Mutating a nanobody against a YkgJ family cysteine cluster protein

The surface covered by this nanobody was a stretch of hydrophobic strands, helices and loops, interspersed with acidic side chains and exposed backbone. It belonged to a YkgJ family cysteine cluster protein from Candidatus Methanosuratincola. Every structure and binding outcome here was predicted by computation, and none was measured.

The target sequence was: MAELKFLTHSTKFKCMRCTRCCSLDVMLSSMEIRRLGASADRGWRTTKKSFRGGRLVCSLLDGDACTIYKERPMLCRVFPFIAIPESEFLETGFQVDPEAIRVSAPDNETYVIIYDTECPGIGEGDPPDPKELLDLTIRHLREMSETEPAGK

The starting nanobody was: QVQLVESGGGSVQAGGSLRLSCAASGNTFSRLNTGWFRQAPGKEREGVAALTTLGRWRYYADSVKGRFTVSLDNAKNTVYLQMNSLKPEDTALYYCAARKNLLPWMVSREEEYDYWGQGTQVTVSA

Predicted starting complex, target first:
């Protein structure tokens, strides 16, 4: 049974460039769709996939290397983490790990960061920067919200 | 143990609207990622829309974007699929599905969903 994991001061992460996440649904903002052009799947608003080596993977892979690694979409850069307002957990009665890192945002919200342990980079390297993960999440949410269809 | 019950299906003429509901018991939608799927006769089941990460992310298949809207009412523990500008091609059995994982990266694949409703029929006549 999967359980929510929270980023704590003991959490370590380093991208091992294993490309497993390149098969995932990476949702894109309108700015990212425009930037990626033909490499974006506009229907699902995700990175376009192609069949390679027996699996569907992001079309921006060249062999085992992402051709835009340093300029990856925000959901790729934040993976496997995502920031969520702590207040949303409290309103639902769900428990937040007492040792979870809390990060304050300019909007006066306090965020916690969740992740799944399936990424092989979990447990490797150094503690990730919680503020960077928060900034990426908030910017992505804002850009996704700004690109929702206008009224009629 | 999560149980999902869809409702709101029915028959409508092309151009019409329907609103599907999915009520959950045994867990709250705030702990679940939710997807809507559909299966037309003789076709494989396909993803239609998804709601992830406490309802913060909404995703749509190309065939329904701009016509369908997915939403969550936490107070009623209910997810909705508003279907506008319906076409005969939207005729299908519609399923609500959920999984215990709030992360946004695996929303389009039916095999990633642990709990499924029984489905509600939508029929759109020309």
């Amino acid at each position: 049974m999967a359980e929510l994991k929270f980023l704590t001061h003991s959490t370590k992460f380093k991208c091992m460039r294993c490309t497993r996440c390149c098969s995932l649904d990476v949702m894109l903002s309108s700015m990212e769709i425009r930037r990626l052009g033909a490499s974006a799947d506009r229907g699902w608003r995700t990175t376009k996939k192609s069949f390679r080596g027996g699996r569907l993977v992001c079309s921006l892979l060249d062999g085992d290397a992402c051709t835009i690694y340093k300029e990856r979409p925000m959901l790729c850069r934040v993976f496997p983490f995502i920031a969520i307002p702590e207040s949303e957990f409290l309103e639902t009665g769900f428990q937040v790990d007492p040792e979870a890192i809390r990060v304050s945002a300019p909007d006066n919200e306090t965020y916690v960061i969740i992740y799944d342990t399936e990424c092989p980079g979990i447990g490797e390297g150094d503690p990730p920067d919680p503020k960077e993960l928060l900034d990426l999440t908030i910017r992505h949410l804002r850009e996704m919200s700004e690109t929702e269809p206008a009224g009629k | 143990q999560v149980q999902l019950v869809e409702s709101g299906g029915g028959s409508v003429q092309a151009g019409g609207s329907l609103r599907l509901s999915c009520a959950a018991s045994g867990n709250t939608f705030s702990r679940l990622n939710t997807g809507w799927f559909r299966q037309a006769p003789g076709k494989e089941r396909e993803g239609v829309a998804a709601l992830t990460t406490l309802g913060r992310w909404r995703y749509y298949a190309d065939s329904v974007k701009g016509r369908f809207t997915v939403s969550l009412d936490n107070a009623k523990n209910t997810v909705y699929l508003q279907m506008n500008s319906l076409k005969p091609e939207d005729t299908a059995l519609y399923y609500c599905a959920a999984r215990k994982n709030l992360l946004p990266w695996m929303v389009s694949r039916e095999e990633e969903y642990d709990y499924w409703g029984q489905g509600t029929q939508v029929t759109v006549s020309a």

Numbering ran sequentially along each chain, without an antibody scheme. At the start, the binder's CDR3 set Trp105 among hydrophobic target residues and made several hydrogen bonds to target Asp25. CDR2 reached target Ile82, Ile84 and Glu88, while CDR1 rested on target Thr92 and Phe94. Each design was made by mutating the best binder so far, the incumbent.

The first design combined Met106Tyr and Ser108Gly in CDR3, and the predicted interaction was strengthened. Methionine had simply lain against target Leu24. Tyrosine kept that contact and added hydrogen bonds to target Arg20 and Asp116, as suits a ring with a polar tip. Glycine gave up serine's side-chain bond to target Asp25 and its contact with Trp44, but kept the backbone bond. The pair, whose contributions were not separated here, was carried forward.

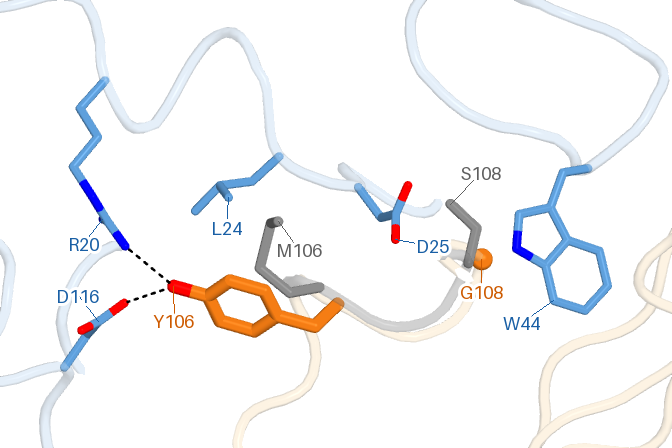
Met106Tyr and Ser108Gly, with old side chains gray, new ones orange, and target residues including Arg20, Asp25 and Asp116 blue. Each close-up shows one of several predicted models, with close polar atoms joined by dashes; only those that persist from model to model count as bonds in the text.

Next came Trp105Phe in CDR3, probably a worse binder by prediction. Tryptophan had touched target Leu24, Leu75 and Phe79 through Phe81, and hydrogen bonded to the backbones of Asp25 and Leu75. Phenylalanine picked up target Val78 but lost Leu24, Phe81 and both bonds, suggesting that the indole's size and its NH group both mattered.

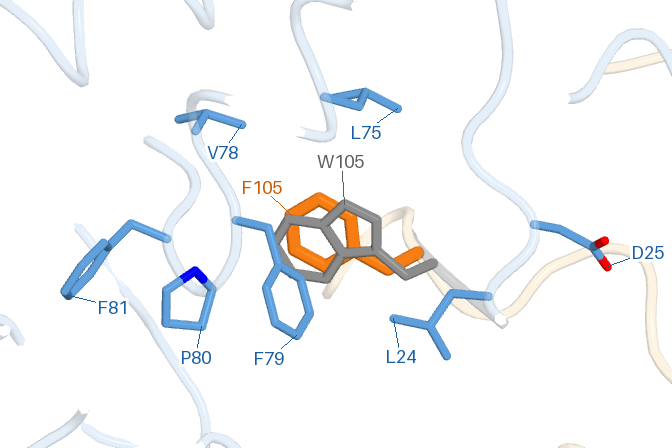
Trp105Phe among target Leu24, Leu75, Phe79 and Phe81.

With Trp105Leu and Val107Thr in place, the modelled binder fell far below the incumbent. Leucine retained target Leu24 and Phe79 but no longer reached Leu75, Pro80 or Phe81. Threonine bonded to target Asp25 while losing valine's contacts with Met27 and Trp44, and the pose shifted. Lost hydrophobic contact at either position could have been responsible.

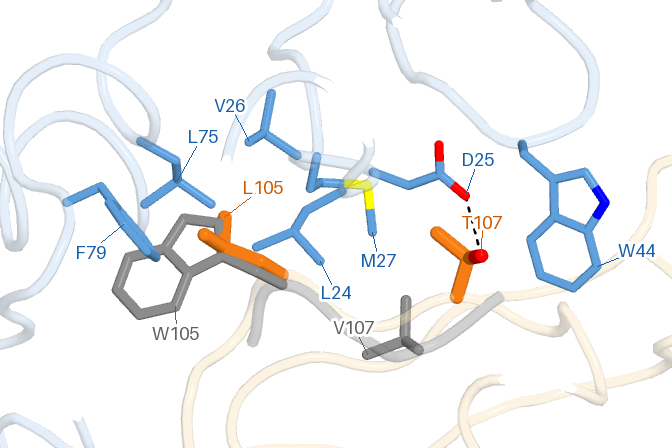
Trp105Leu and Val107Thr near target Leu24, Asp25, Met27 and Phe79.

Predicted binding after Leu103His, also in CDR3, was sharply reduced. Leucine had rested on target Ile114 and Asp116, whereas histidine lay against Tyr115 and Asp116. A polar ring was presumably a poor substitute for an aliphatic side chain beside that isoleucine.

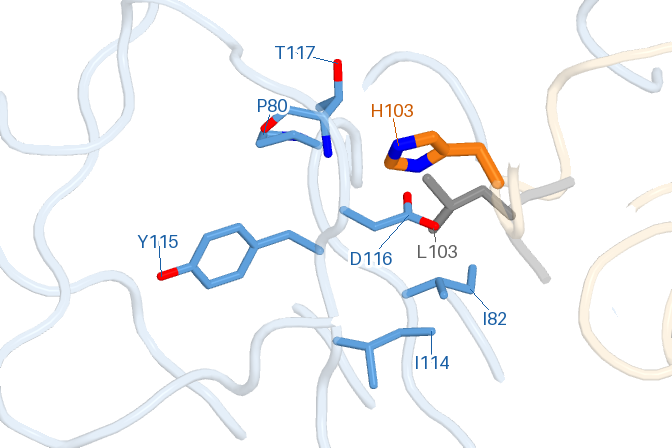
Leu103His beside target Ile114, Tyr115 and Asp116.

In the variant with Arg56Lys in CDR2 and Gly108Phe in CDR3, the computed interaction was weakened. Arginine had formed a salt bridge with target Glu88 and touched Pro85 and Leu141; lysine paired with Glu91 instead. Phenylalanine met target Met27 and Trp44 but lacked glycine's backbone bond to Asp25. The binder also moved on the target, and neither mutation could be blamed alone.

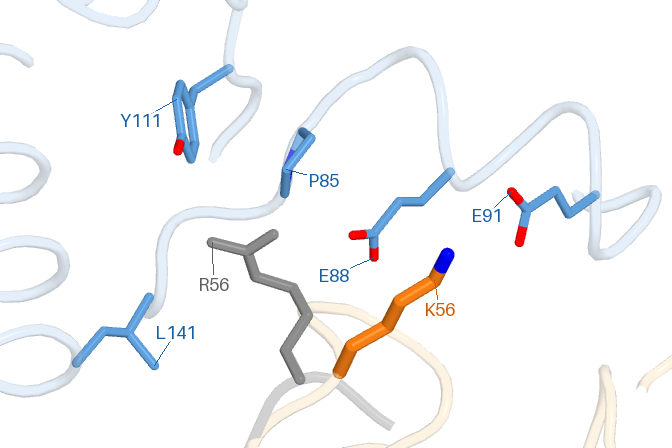
Arg56Lys with target Pro85, Glu88, Glu91 and Leu141.

Tyr59Met in CDR2 was predicted to be a roughly neutral change. Tyrosine had contacted target Met27 and Met144, and methionine contacted Met27 and Trp44. One hydrophobic contact apparently stood in for another, and the incumbent stayed.

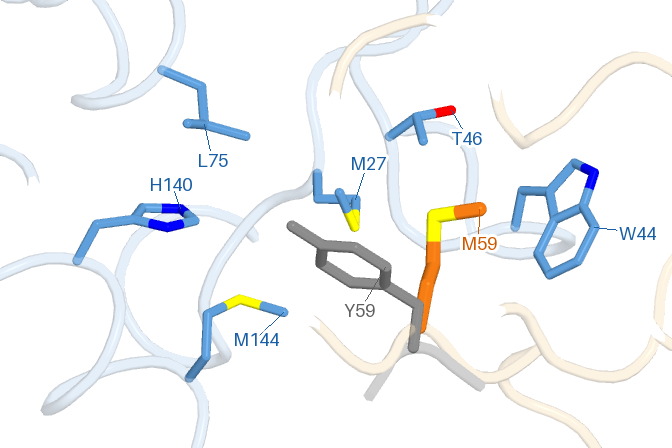
Tyr59Met near target Met27, Trp44 and Met144.

With Ser30Arg in CDR1, the binder was predicted to outperform the incumbent. Serine had only grazed target Thr92, while arginine made a backbone-to-backbone hydrogen bond with it. Its neighbours rearranged too: binder Phe29 settled on target Gly93 and Phe94, and binder Arg31 left target Thr92 and Phe94 to bond with the backbone of Glu88. The benefit may therefore have come from reseating the loop more than from added charge. This mutation was kept.

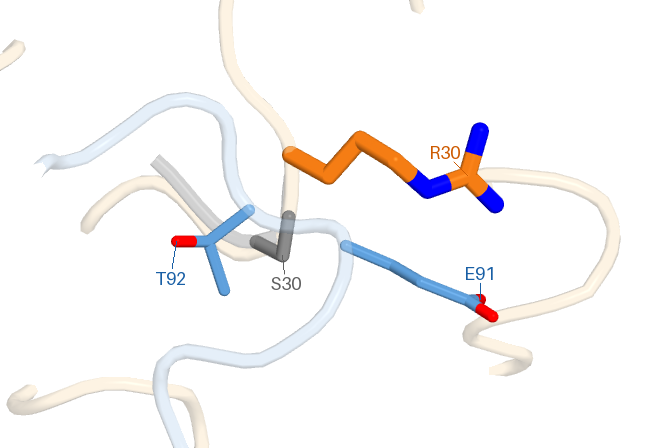
Ser30Arg beside target Glu91 and Thr92.

Modelled binding after Tyr106Val in CDR3 was greatly reduced. The short side chain lost the hydrogen bonds to target Arg20 and Asp116 and scarcely reached Leu24. This single change supported the view that tyrosine's length and hydroxyl suited the site.

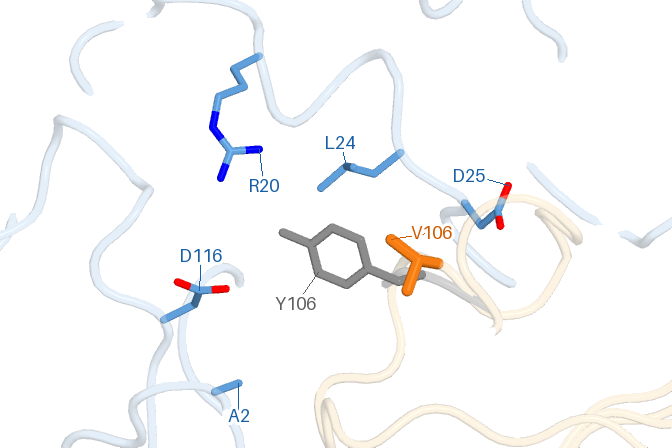
Tyr106Val with target Arg20, Leu24 and Asp116.

In the Trp105Ser variant, the predicted interaction was severely weakened. All of tryptophan's packing and both of its hydrogen bonds gave way to a glancing contact with target Asp25. Serine most likely left the hydrophobic site unfilled.

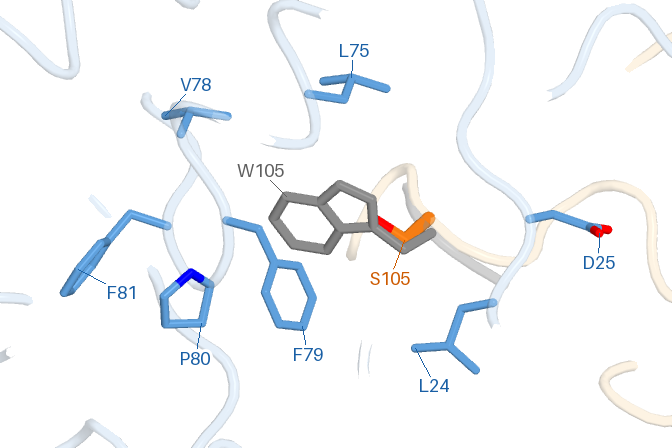
Trp105Ser among target Asp25, Leu75, Phe79 and Phe81.

Ala50Met in CDR2 was probably neutral for computed binding. Alanine had just brushed target Trp44, and methionine lay properly against it, while the CDR1 contacts were reshuffled. The extra packing brought no net benefit, so alanine remained.

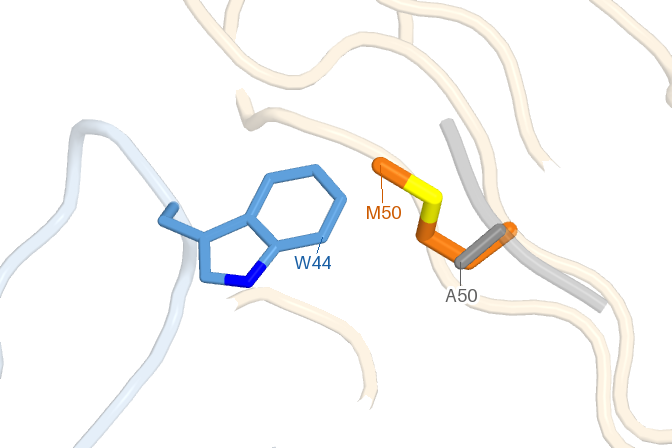
Ala50Met next to target Trp44.

With Arg31Tyr in CDR1 and Arg58Val in CDR2, the modelled binder underperformed the incumbent. Arg31 had held target Glu88 by a salt bridge and a bond to its backbone, and tyrosine exchanged these for contacts with target Met1 and Phe94. Position 58 lost only a faint touch on target Met144. The missing polar interactions were a plausible cause, though the mutations were not tried separately.

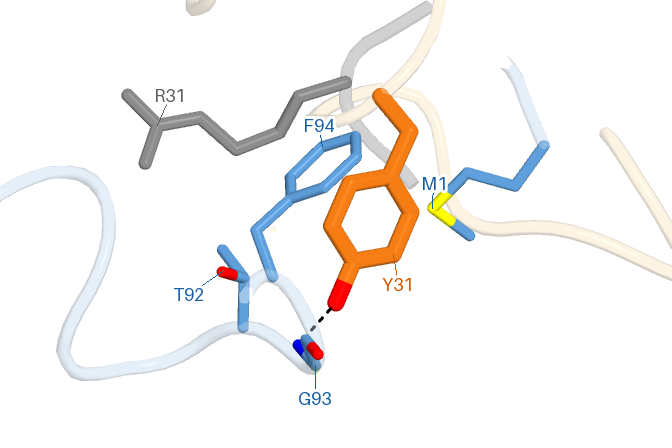
Arg31Tyr near target Met1 and Phe94, with the old binder laid onto the new pose.

After Gly108Tyr and Asp114Val in CDR3, expected binding dropped steeply. Tyrosine kept the backbone bond to target Asp25 and added contacts with Trp44 and Thr46, while binder position 114 had no stable target contact before or after. Some CDR1 contacts disappeared, but the same ones had disappeared with the neutral Ala50Met. The contacts did not explain so large a loss.

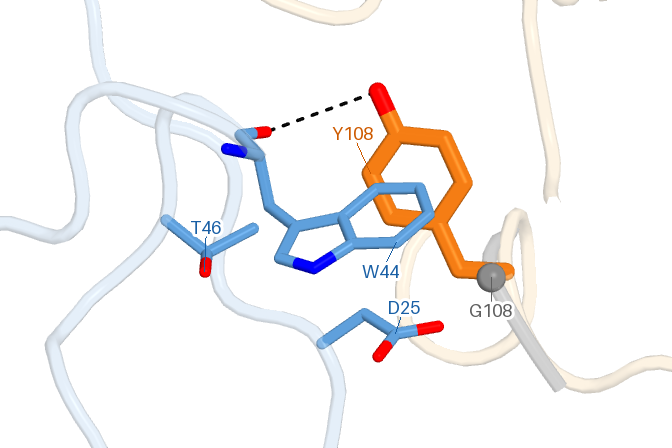
Gly108Tyr with target Asp25, Trp44 and Thr46.

In the Leu102Ile variant, the computed interaction was strengthened. This CDR3 leucine had touched target Leu4 and Phe94, and isoleucine kept both while also reaching Ile114. Moving the branch point seemed to fit the same hydrophobic volume more closely to the surface. Elsewhere, binder Gly108 gained a backbone bond to target Trp44, and CDR1 rearranged again. This design became the incumbent.

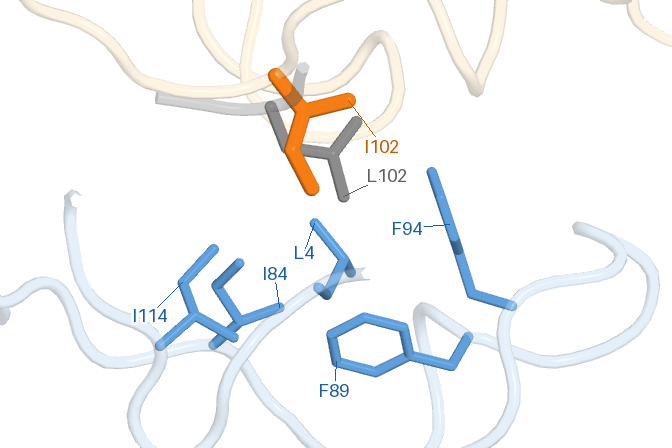
Leu102Ile among target Leu4, Phe94 and Ile114.

Asn33Thr in CDR1 with Val107Leu in CDR3 was predicted to make a much worse binder. Position 33 had no lasting contact with the target in either form. Leucine still touched target Met27 but lost valine's backbone bond to Asp25, and binder Tyr106 lost its bond to target Arg20. The longer side chain may have disturbed this stretch of CDR3.

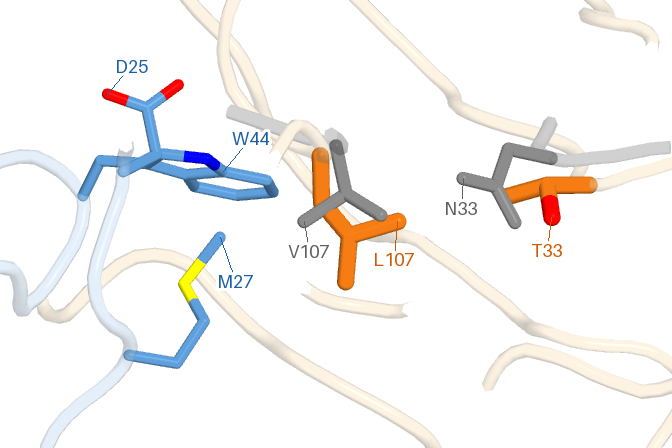
Val107Leu and Asn33Thr, with target Asp25, Met27 and Trp44.

With Thr52Leu in CDR2, the binder fell far short of the incumbent in predicted binding. Neither residue made a steady contact with the target, but nearby, binder Arg56 lost its salt bridge to target Glu88, and binder Leu54 left target Phe94. The effect was probably indirect, through the shape of the loop.

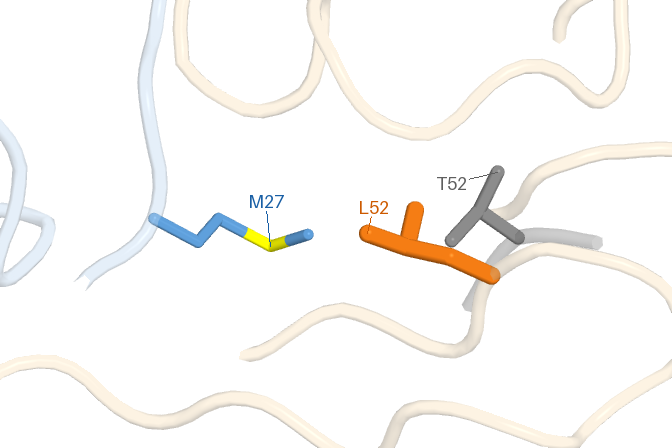
Thr52Leu, shown with target Met27.

Computed binding after Val107Leu alone was reduced. Leucine only skimmed target Asp25, Met27 and Trp44. Once more the backbone bond to Asp25 was lost, as was the bond from binder Tyr106 to target Arg20. Leucine was thus unfavorable by itself, and the larger drop in the earlier pair suggested that Asn33Thr had added a cost of its own.

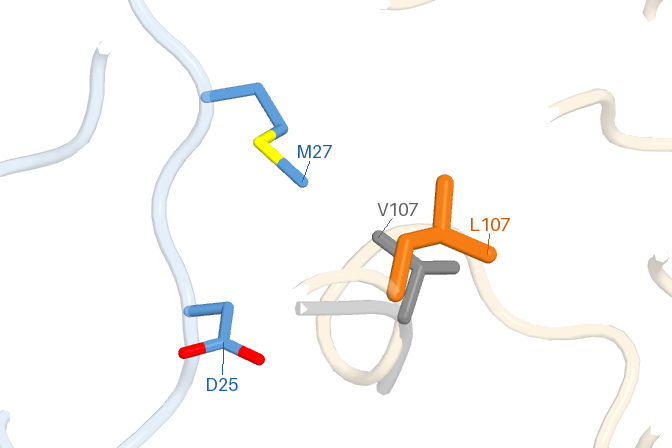
Val107Leu beside target Asp25 and Met27.

The best design overall carried Ser30Arg, Leu102Ile, Met106Tyr and Ser108Gly. It was predicted to bind far better than the starting nanobody, and its interface was modelled with confidence.

Its sequence was: QVQLVESGGGSVQAGGSLRLSCAASGNTFRRLNTGWFRQAPGKEREGVAALTTLGRWRYYADSVKGRFTVSLDNAKNTVYLQMNSLKPEDTALYYCAARKNILPWYVGREEEYDYWGQGTQVTVSA

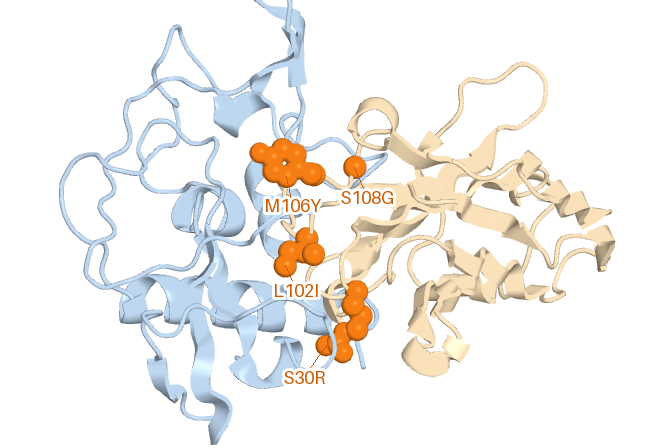
The whole final complex, with the target pale blue, the binder pale orange, and side chains that differ from the start as orange spheres.

What the predictions favored against this target was, above all, a closely fitted CDR3. They preferred tryptophan at binder position 105, spanning the site from target Leu24 to Phe81 and bonding to the backbone of Leu75, and tyrosine at 106, bridging target Arg20 and Asp116. Around these, they favored aliphatic side chains of the right shape: Ile102 and Leu103 against target Ile114, and Val107 against target Met27. The backbones of Val107 and Gly108 held target Asp25, although glycine's own contribution was never isolated.

Outside CDR3, the favored design had arginines at 30, 31 and 56, facing the target segment from Glu88 to Phe94, with only position 30 tested alone. Methionine was tolerated at 50 and 59 without gain. The predictions argued against shrinking 105 or 106, putting histidine at 103, or lengthening 107. They also counselled caution with aromatics at 108, tried only in pairs, and with positions such as 52, which mattered even without a steady contact with the target.